Designing a minibinder against a bacterial HD domain-containing protein

The target is a bacterial HD domain-containing protein, or possibly one domain of it, and the binder is a helical protein of 71 residues.

Target sequence: MDNIKESLLRAMEGYFGGDERRINHARRVTDYAEGLMATEGGDYPIVIGAAVLHDIGIHEAERKYHSSGGKFQEKEGPPIARRILTGLGFERGHIEEICAIIGHHHSPGKINTVNFKVLYDADWLVNLGDEFDIRDKNKLASIIDTVFLTASGRTLAREIYFKG

Starting design: QSASEELLDILLEAIEILKENGDDPEARKELEELLEQLRDHIEDSEDMDDSTQRFFEAAANFLEYILEQRQ

Computed backbone of the complex, before any changes:
């Protein structure tokens, strides 16, 4: 019996097809988001739906605007996510909130729910982990303390980059 | 390599201003200038890989959010 996370992942993978980089990013964000929920809470279908689908607009953004910039992704992602979520039988209220989160996932401060904050921090955890060989731990600590919206996100980021 | 270091320095200067003087109108002007510098360096950096670029774009979006909240 398929659970909601696996149904979402299959739909996202089906949409991206051979784009393994986008698929892997979405999976990693989803894993961090699920872990953060253990402490932060939130609504599982909403958080996981947003995490799995947050970048779903990238291909259309690139096709239409020749750019995957954040504002273009935020414009193109929600209609695609709505179609996928409707096909998976998500409740209308969940669909609307997931689409709202996706439409603002590069614009912190517009949505202040736990659901949004968990998705946002999970994305930062992946981005921070991919980006650079940071040898100056004081600089890294400053960034972590400033950009993360949840205490759990800050704690996990410190565990990954100071202890590892 | 050097582009990443410059972008990090701009971001850290902005963070320091936020921590010390975040509500001050002159600090707001300094933050707006640093945000503009950050976006310009991201745009001008030809050798920055996609992951590093996404990181600094996310940081720029964060600074913009802070400026919107402090109007």
């Amino acid at each position: 019996m398929d659970n909601i996370k696996e149904s979402l992942l299959r739909a996202m993978e089906g949409y991206f097809g051979g784009d393994e980089r986008r698929i892997n990013h979405a999976r990693r964000v989803t894993d961090y988001a699920e872990g953060l929920m253990a402490t932060e809470g939130g609504d599982y279908p909403i958080v996981i739906g947003a995490a799995v689908l947050h970048d779903i607009g990238i291909h259309e953004a690139e096709r239409k605007y020749h750019s995957s910039g954040g504002k273009f992704q935020e414009k193109e992602g929600p209609p695609i996510a709505r179609r996928i979520l409707t096909g998976l039988g998500f409740e209308r209220g969940h669909i609307e909130e997931i689409c709202a989160i996706i439409g603002h996932h590069h614009s912190p401060g517009k949505i202040n729910t736990v659901n949004f904050k968990v998705l946002y921090d999970a994305d930062w955890l992946v981005n921070l982990g991919d980006e650079f060989d940071i040898r100056d731990k004081n600089k890294l600590a400053s960034i972590i303390d400033t950009v993360f919206l949840t205490a759990s996100g800050r704690t996990l980021a410190r565990e990954i980059y100071f202890k590892g | 390599q050097s582009a990443s270091e410059e972008l990090l320095d701009i971001l850290l200067e902005a963070i320091e201003i936020l921590k010390e003087n975040g509500d001050d109108p002159e600090a707001r002007k300094e933050l707006e200038e640093l945000l503009e510098q950050l976006r310009d360096h991201i745009e001008d950096s030809e050798d920055m890989d996609d992951s590093t670029q996404r990181f600094f774009e996310a940081a720029a979006n964060f600074l913009e959010y802070i400026l919107e909240q402090r109007q």

The binder lies against the target with its first and third helices. On helix 1, Leu11, Leu12 and Ile15 cover the target's Lys139, Ile143 and Thr146, flanked by polar contacts from Asp9 and Lys19. On helix 3, Phe55 meets the target's Trp124, Leu128, Glu131, Phe132 and Ile143, while Phe56, Phe62 and Tyr65 extend the contact along the helix.

Nothing here has been measured: every structure and effect comes from structure prediction. Each step mutates the running best and is compared with it.

Step 1. Mutating leucine 12 to glutamate is predicted to weaken binding. The leucine rests against the target's Lys139, and with glutamate the model cannot place the binder reliably. A salt bridge might seem possible, but much of a lysine side chain is hydrocarbon, which probably suits a nonpolar neighbour. The starting design stays.

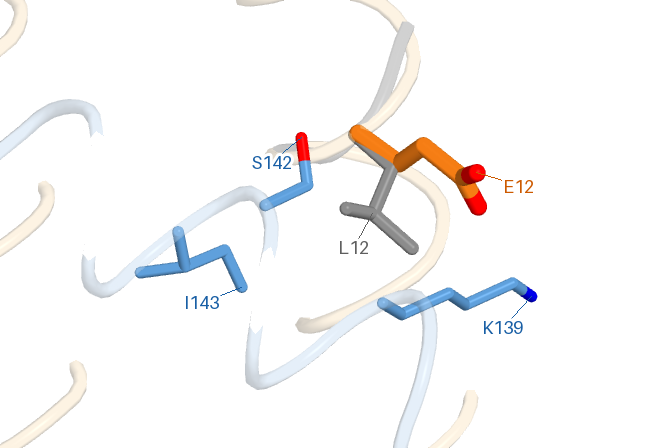
Leucine 12 to glutamate beside the target's Lys139, Ser142 and Ile143, with the old side chain gray, the new one orange and target residues blue. The close-ups each come from a single predicted structure, whose polar contacts are dashed; some don't hold up in repeat predictions, and the text doesn't count them.

Step 2. With leucine 8 changed to valine, predicted affinity falls. Leu8 only grazes the target's Lys139 and Ile143, yet the mutant's pose is uncertain. Such light contacts do not explain the loss, though valine's poorer helix propensity may contribute. The mutation is dropped.

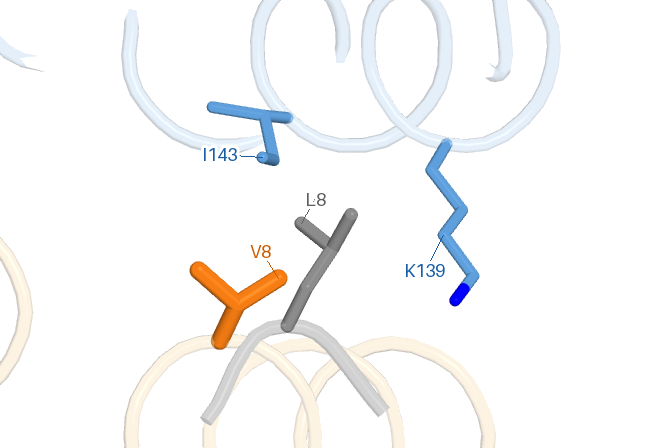
Leucine 8 to valine, with the target's Lys139 and Ile143.

Step 3. Phenylalanine 62 to isoleucine gives a large predicted gain. The ring lies on the target's Thr146 and Val147, whereas isoleucine keeps Val147 and reaches Pro108 and Tyr120. On helix 1, Leu12 adds the target's Ile143 and Ile15 adds Ser142, although Asp9 loses its salt bridge to Lys139. The compact, branched side chain seems to seat both helices better. This becomes the running best.

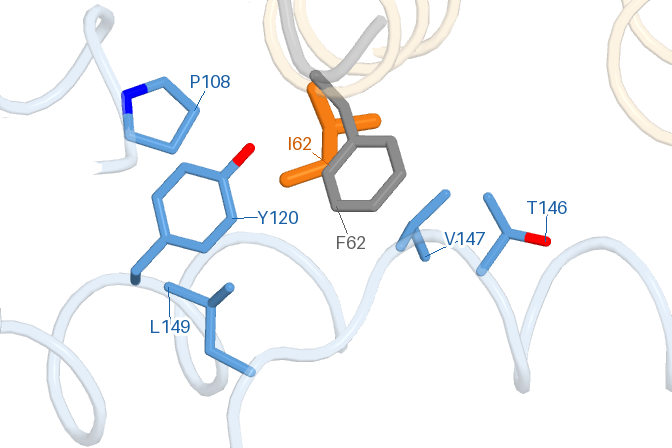
Phenylalanine 62 to isoleucine among the target's Pro108, Tyr120, Thr146 and Val147.

Step 4. Changing alanine 59 to tryptophan is predicted to destabilize the complex severely. Alanine's methyl group touches the target's Trp124, and the mutant has no dependable pose. There is probably no room for a double ring where the surfaces approach so closely. Alanine stays.

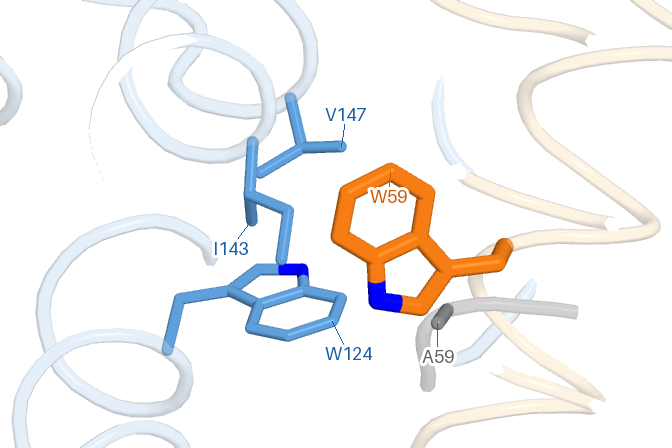
Alanine 59 to tryptophan near the target's Trp124, Ile143 and Val147.

Step 5. Arginine 54 to threonine, phenylalanine 55 to leucine and phenylalanine 56 to glutamate together bring a large predicted loss. In the running best, Arg54 forms salt bridges with the target's Asp55 and Asp123. The binder's Phe55 spans the patch around target Trp124 and Phe132, and Phe56 also leans on Phe132. Without that charge and those rings the pose is uncertain, but no single mutation can be blamed. All are discarded.

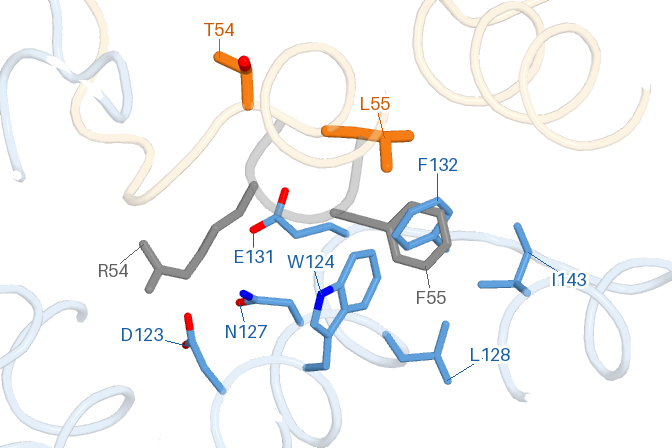
Arginine 54 to threonine and phenylalanine 55 to leucine, with the target's Asp123, Trp124, Glu131 and Phe132.

Step 6. Lysine 19 to glutamate leaves predicted affinity about the same. Both side chains hydrogen-bond to the target's Ser142, whose hydroxyl can accept or donate, which may explain why reversing the charge is tolerated. The running best keeps lysine.

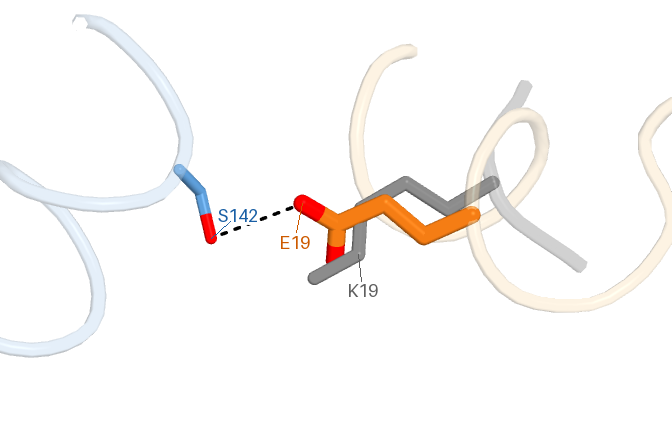
Lysine 19 to glutamate beside the target's Ser142.

Step 7. When isoleucine 15 becomes valine, predicted affinity falls sharply. Valine still touches the target's Ser142 and Thr146 but misses Ile143, and the binder's Ile62 loses target Tyr120. New contacts along helix 3 do not compensate. One extra carbon seems to matter for filling this hydrophobic site, and isoleucine is retained.

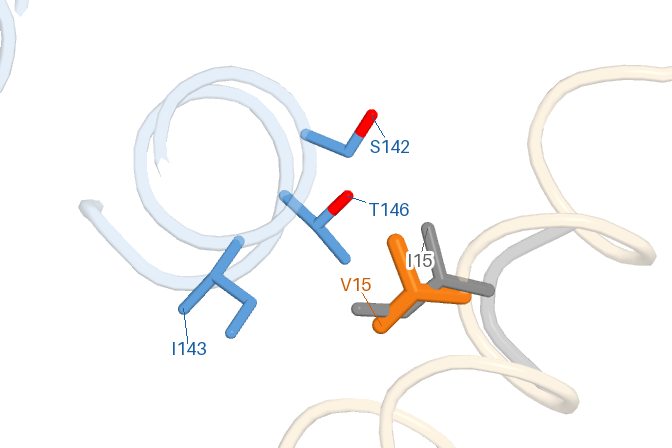
Isoleucine 15 to valine against the target's Ser142, Ile143 and Thr146.

Step 8. Phenylalanine 56 to serine is predicted to weaken binding greatly. The ring packs against the target's Phe132, and with serine no reliable pose emerges. A small polar side chain presumably cannot cover that aromatic surface. The mutation is set aside.

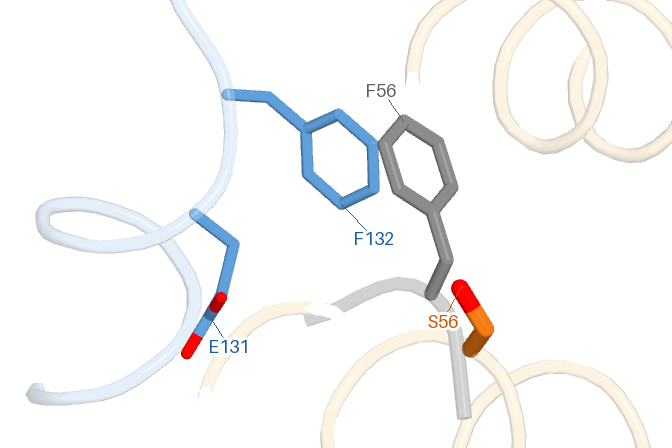
Phenylalanine 56 to serine, with the target's Glu131 and Phe132.

Step 9. Isoleucine 62 to leucine is far inferior by the score. Isoleucine nestles among the target's Pro108, Tyr120 and Val147, while the leucine variant cannot be placed with confidence. The two are isomers that branch at different carbons, so this site appears to select for shape as well as hydrophobicity. Isoleucine stays.

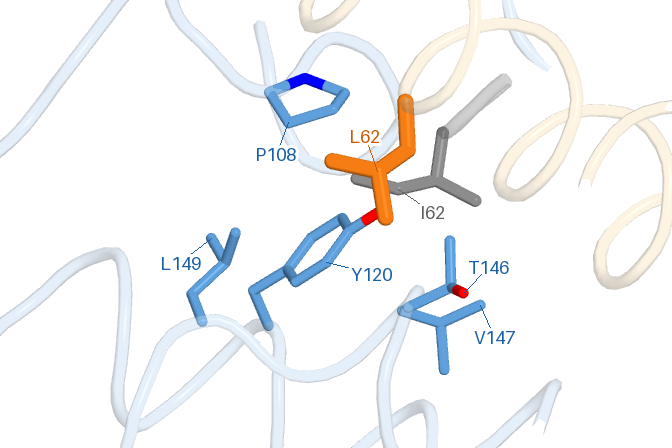
Isoleucine 62 to leucine among the target's Pro108, Tyr120 and Val147.

Step 10. Mutating isoleucine 15 to lysine produces a large predicted loss. Packing against the target's Ser142, Ile143 and Thr146 gives way to a hydrogen bond with Thr146, and the binder shifts. Helix 3 finds new contacts, but Leu12 and Lys19 lose their target partners. As with valine, leaving target Ile143 without this neighbour seems costly. The running best is unchanged.

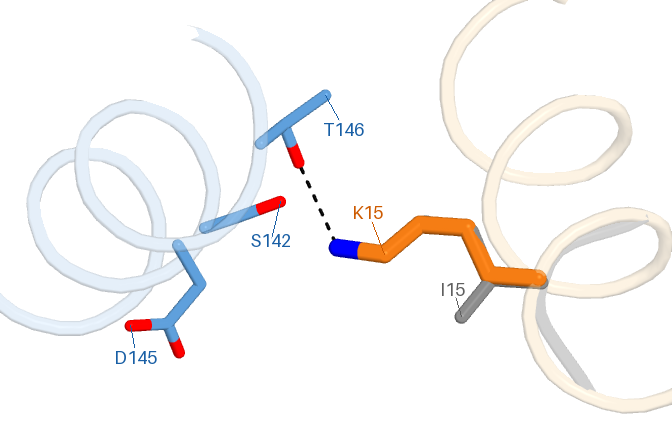
Isoleucine 15 to lysine near the target's Ser142, Asp145 and Thr146, with the old binder laid onto the new pose.

Step 11. Leucine 8 to isoleucine, leucine 18 to lysine and arginine 54 to tryptophan are jointly predicted to destabilize the complex. Position 8 keeps touching the target's Phe132, and position 18 loses a faint contact with Thr146. Trp54 packs against the target's His106, Asp123, Trp124 and Asn127 but cannot make arginine's salt bridges. The binder's Lys19 and Ala59 also lose contacts. Trading charge pairs for bulk may hurt, though the effects cannot be separated. None is kept.

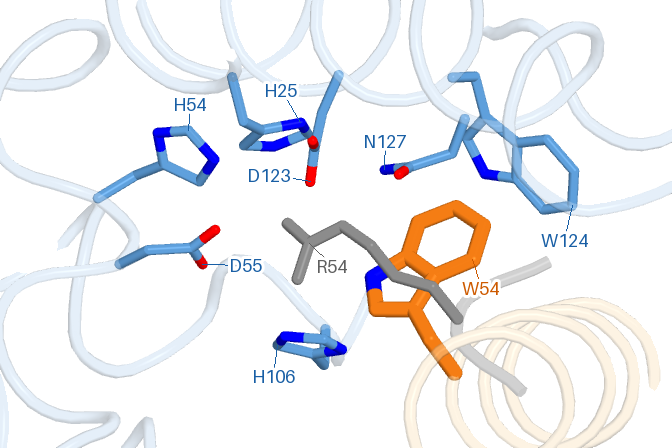
Arginine 54 to tryptophan, with the target's Asp55, His106, Asp123, Trp124 and Asn127.

Step 12. With phenylalanine 56 changed to tyrosine, predicted affinity falls. Both rings sit against the target's Phe132, so the contacts do not explain the difference. The added hydroxyl may be unwelcome in nonpolar surroundings. Phenylalanine remains.

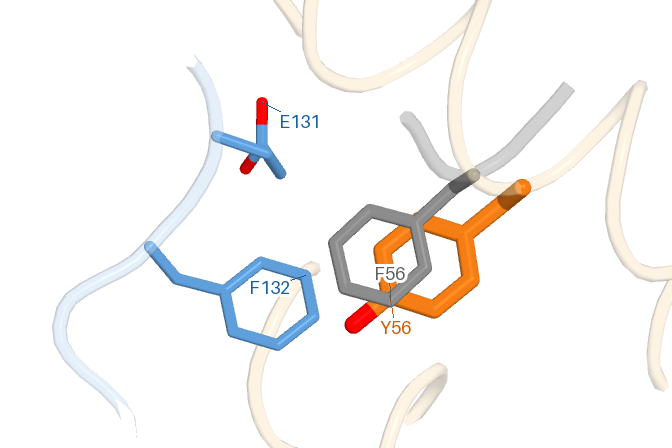
Phenylalanine 56 to tyrosine beside the target's Glu131 and Phe132.

Step 13. Isoleucine 66 to arginine is predicted to strengthen binding. Isoleucine only brushes the target's Thr146, while arginine packs against it and hydrogen-bonds to the backbone of Thr146 and Phe148. Its long side chain can donate to backbone carbonyls, which apparently outweighs the nearby positive charge of target Arg154. This is the new running best.

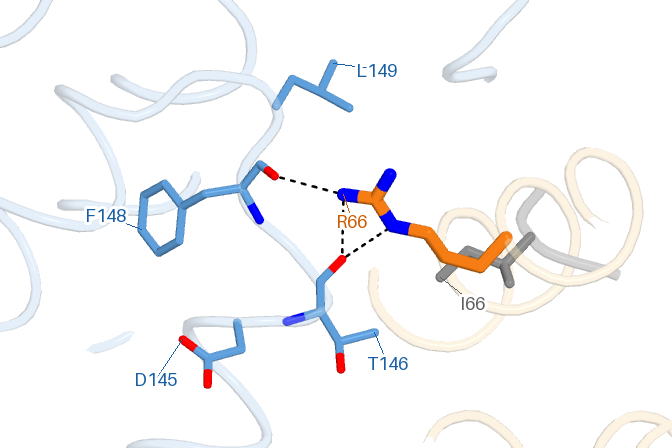
Isoleucine 66 to arginine, with the target's Asp145, Thr146, Phe148 and Leu149.

Step 14. Leucine 12 to methionine, asparagine 21 to glycine and glutamine 53 to phenylalanine together give a predicted gain. Methionine preserves the packing on the target's Lys139 and Ile143, and position 21 has no lasting target contact in either form. Phe53 adds one with target Gly69, whose lack of a side chain lets a ring approach. The binder's Phe55 gains target Ile134. Around target Glu131, the binder loses hydrogen bonds but also an unfavourable approach by its Asp49. Credit cannot be divided, and all three mutations are carried forward.

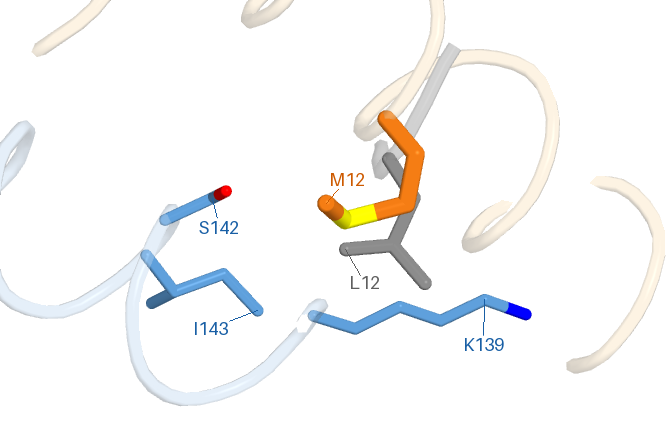
Leucine 12 to methionine against the target's Lys139, Ser142 and Ile143.

Step 15. Phenylalanine 53 to tyrosine makes no appreciable difference to predicted affinity. The contact with the target's Gly69 disappears, while the binder's Ser51 gains a hydrogen bond to the backbone of target Glu131. Either these offset each other or the Gly69 contact matters little. Phenylalanine is retained.

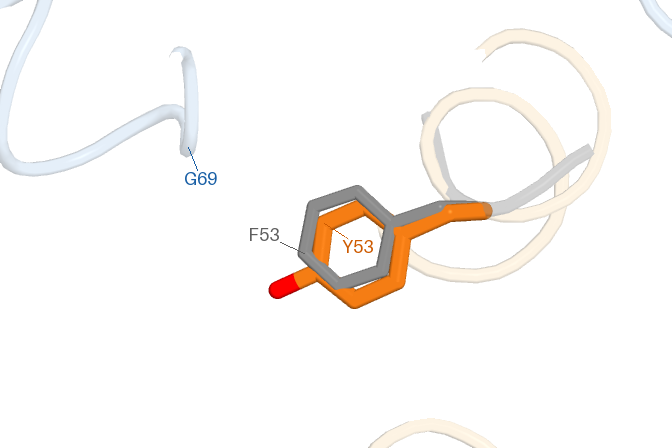
Phenylalanine 53 to tyrosine near the target's Gly69.

Step 16. Lysine 19 to arginine, phenylalanine 53 to valine and asparagine 61 to isoleucine combine for a predicted loss. Arg19 keeps the hydrogen bond to the target's Ser142 but lacks the salt bridge that lysine now makes with Asp145. Val53 misses target Gly69, and Ile61 exchanges a hydrogen bond to the backbone of target His106 for packing on Pro108. The binder's Glu57 and Tyr65 lose contacts too. Since positions 19 and 53 tolerated earlier changes, position 61 is a suspect, but it is not tested alone. The set is dropped.

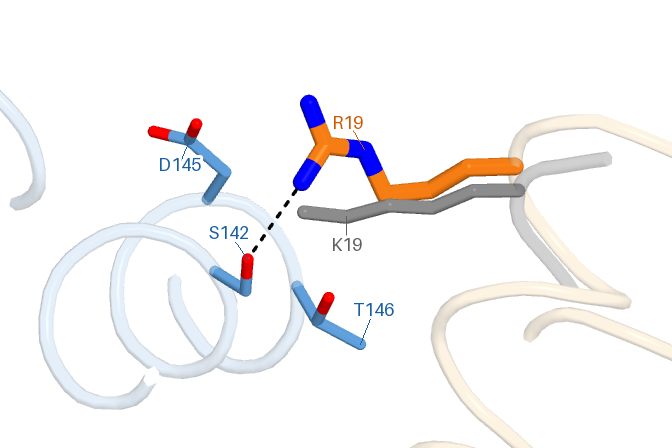
Lysine 19 to arginine, with the target's Ser142, Asp145 and Thr146.

The best design overall comes from step 14 and carries Met12, Gly21, Phe53, Ile62 and Arg66. It is far superior to the start by the score, and its interface is predicted with confidence.

Final design: QSASEELLDILMEAIEILKEGGDDPEARKELEELLEQLRDHIEDSEDMDDSTFRFFEAAANILEYRLEQRQ

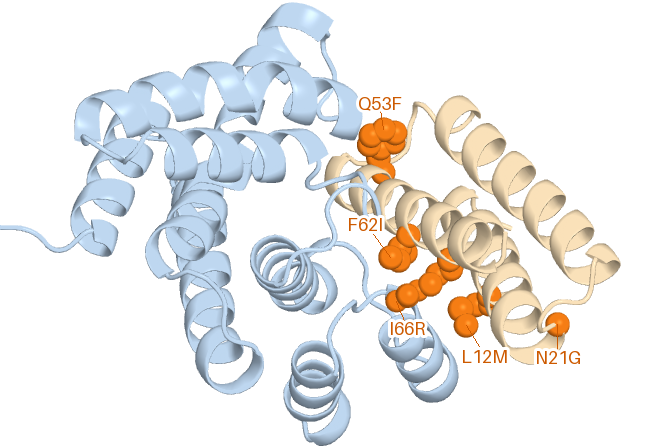
The final complex, with the target pale blue, the binder pale orange and side chains that differ from the start as orange spheres.

For this target, the predictions favor a closely fitted hydrophobic centre. Binder position 62 prefers isoleucine against the target's Pro108, Tyr120 and Val147, and position 15 prefers isoleucine against Ile143. Position 12 suits leucine or methionine beside target Lys139, and position 56 suits phenylalanine against target Phe132. The binder's Phe55 makes broad contact around target Trp124, though it is never changed alone.

At the edges, the predictions favor arginine at binder position 66, reaching the target's backbone at Thr146 and Phe148. The binder's Arg54 and Asn61 are probably worth keeping, while positions 19 and 53 allow some variation. They disfavor bulk at position 59, valine at 8 or 15, the charged replacements tried at 12 and 15, and a hydroxyl at 56. Even the swap of isoleucine for leucine at 62 carries a large predicted cost.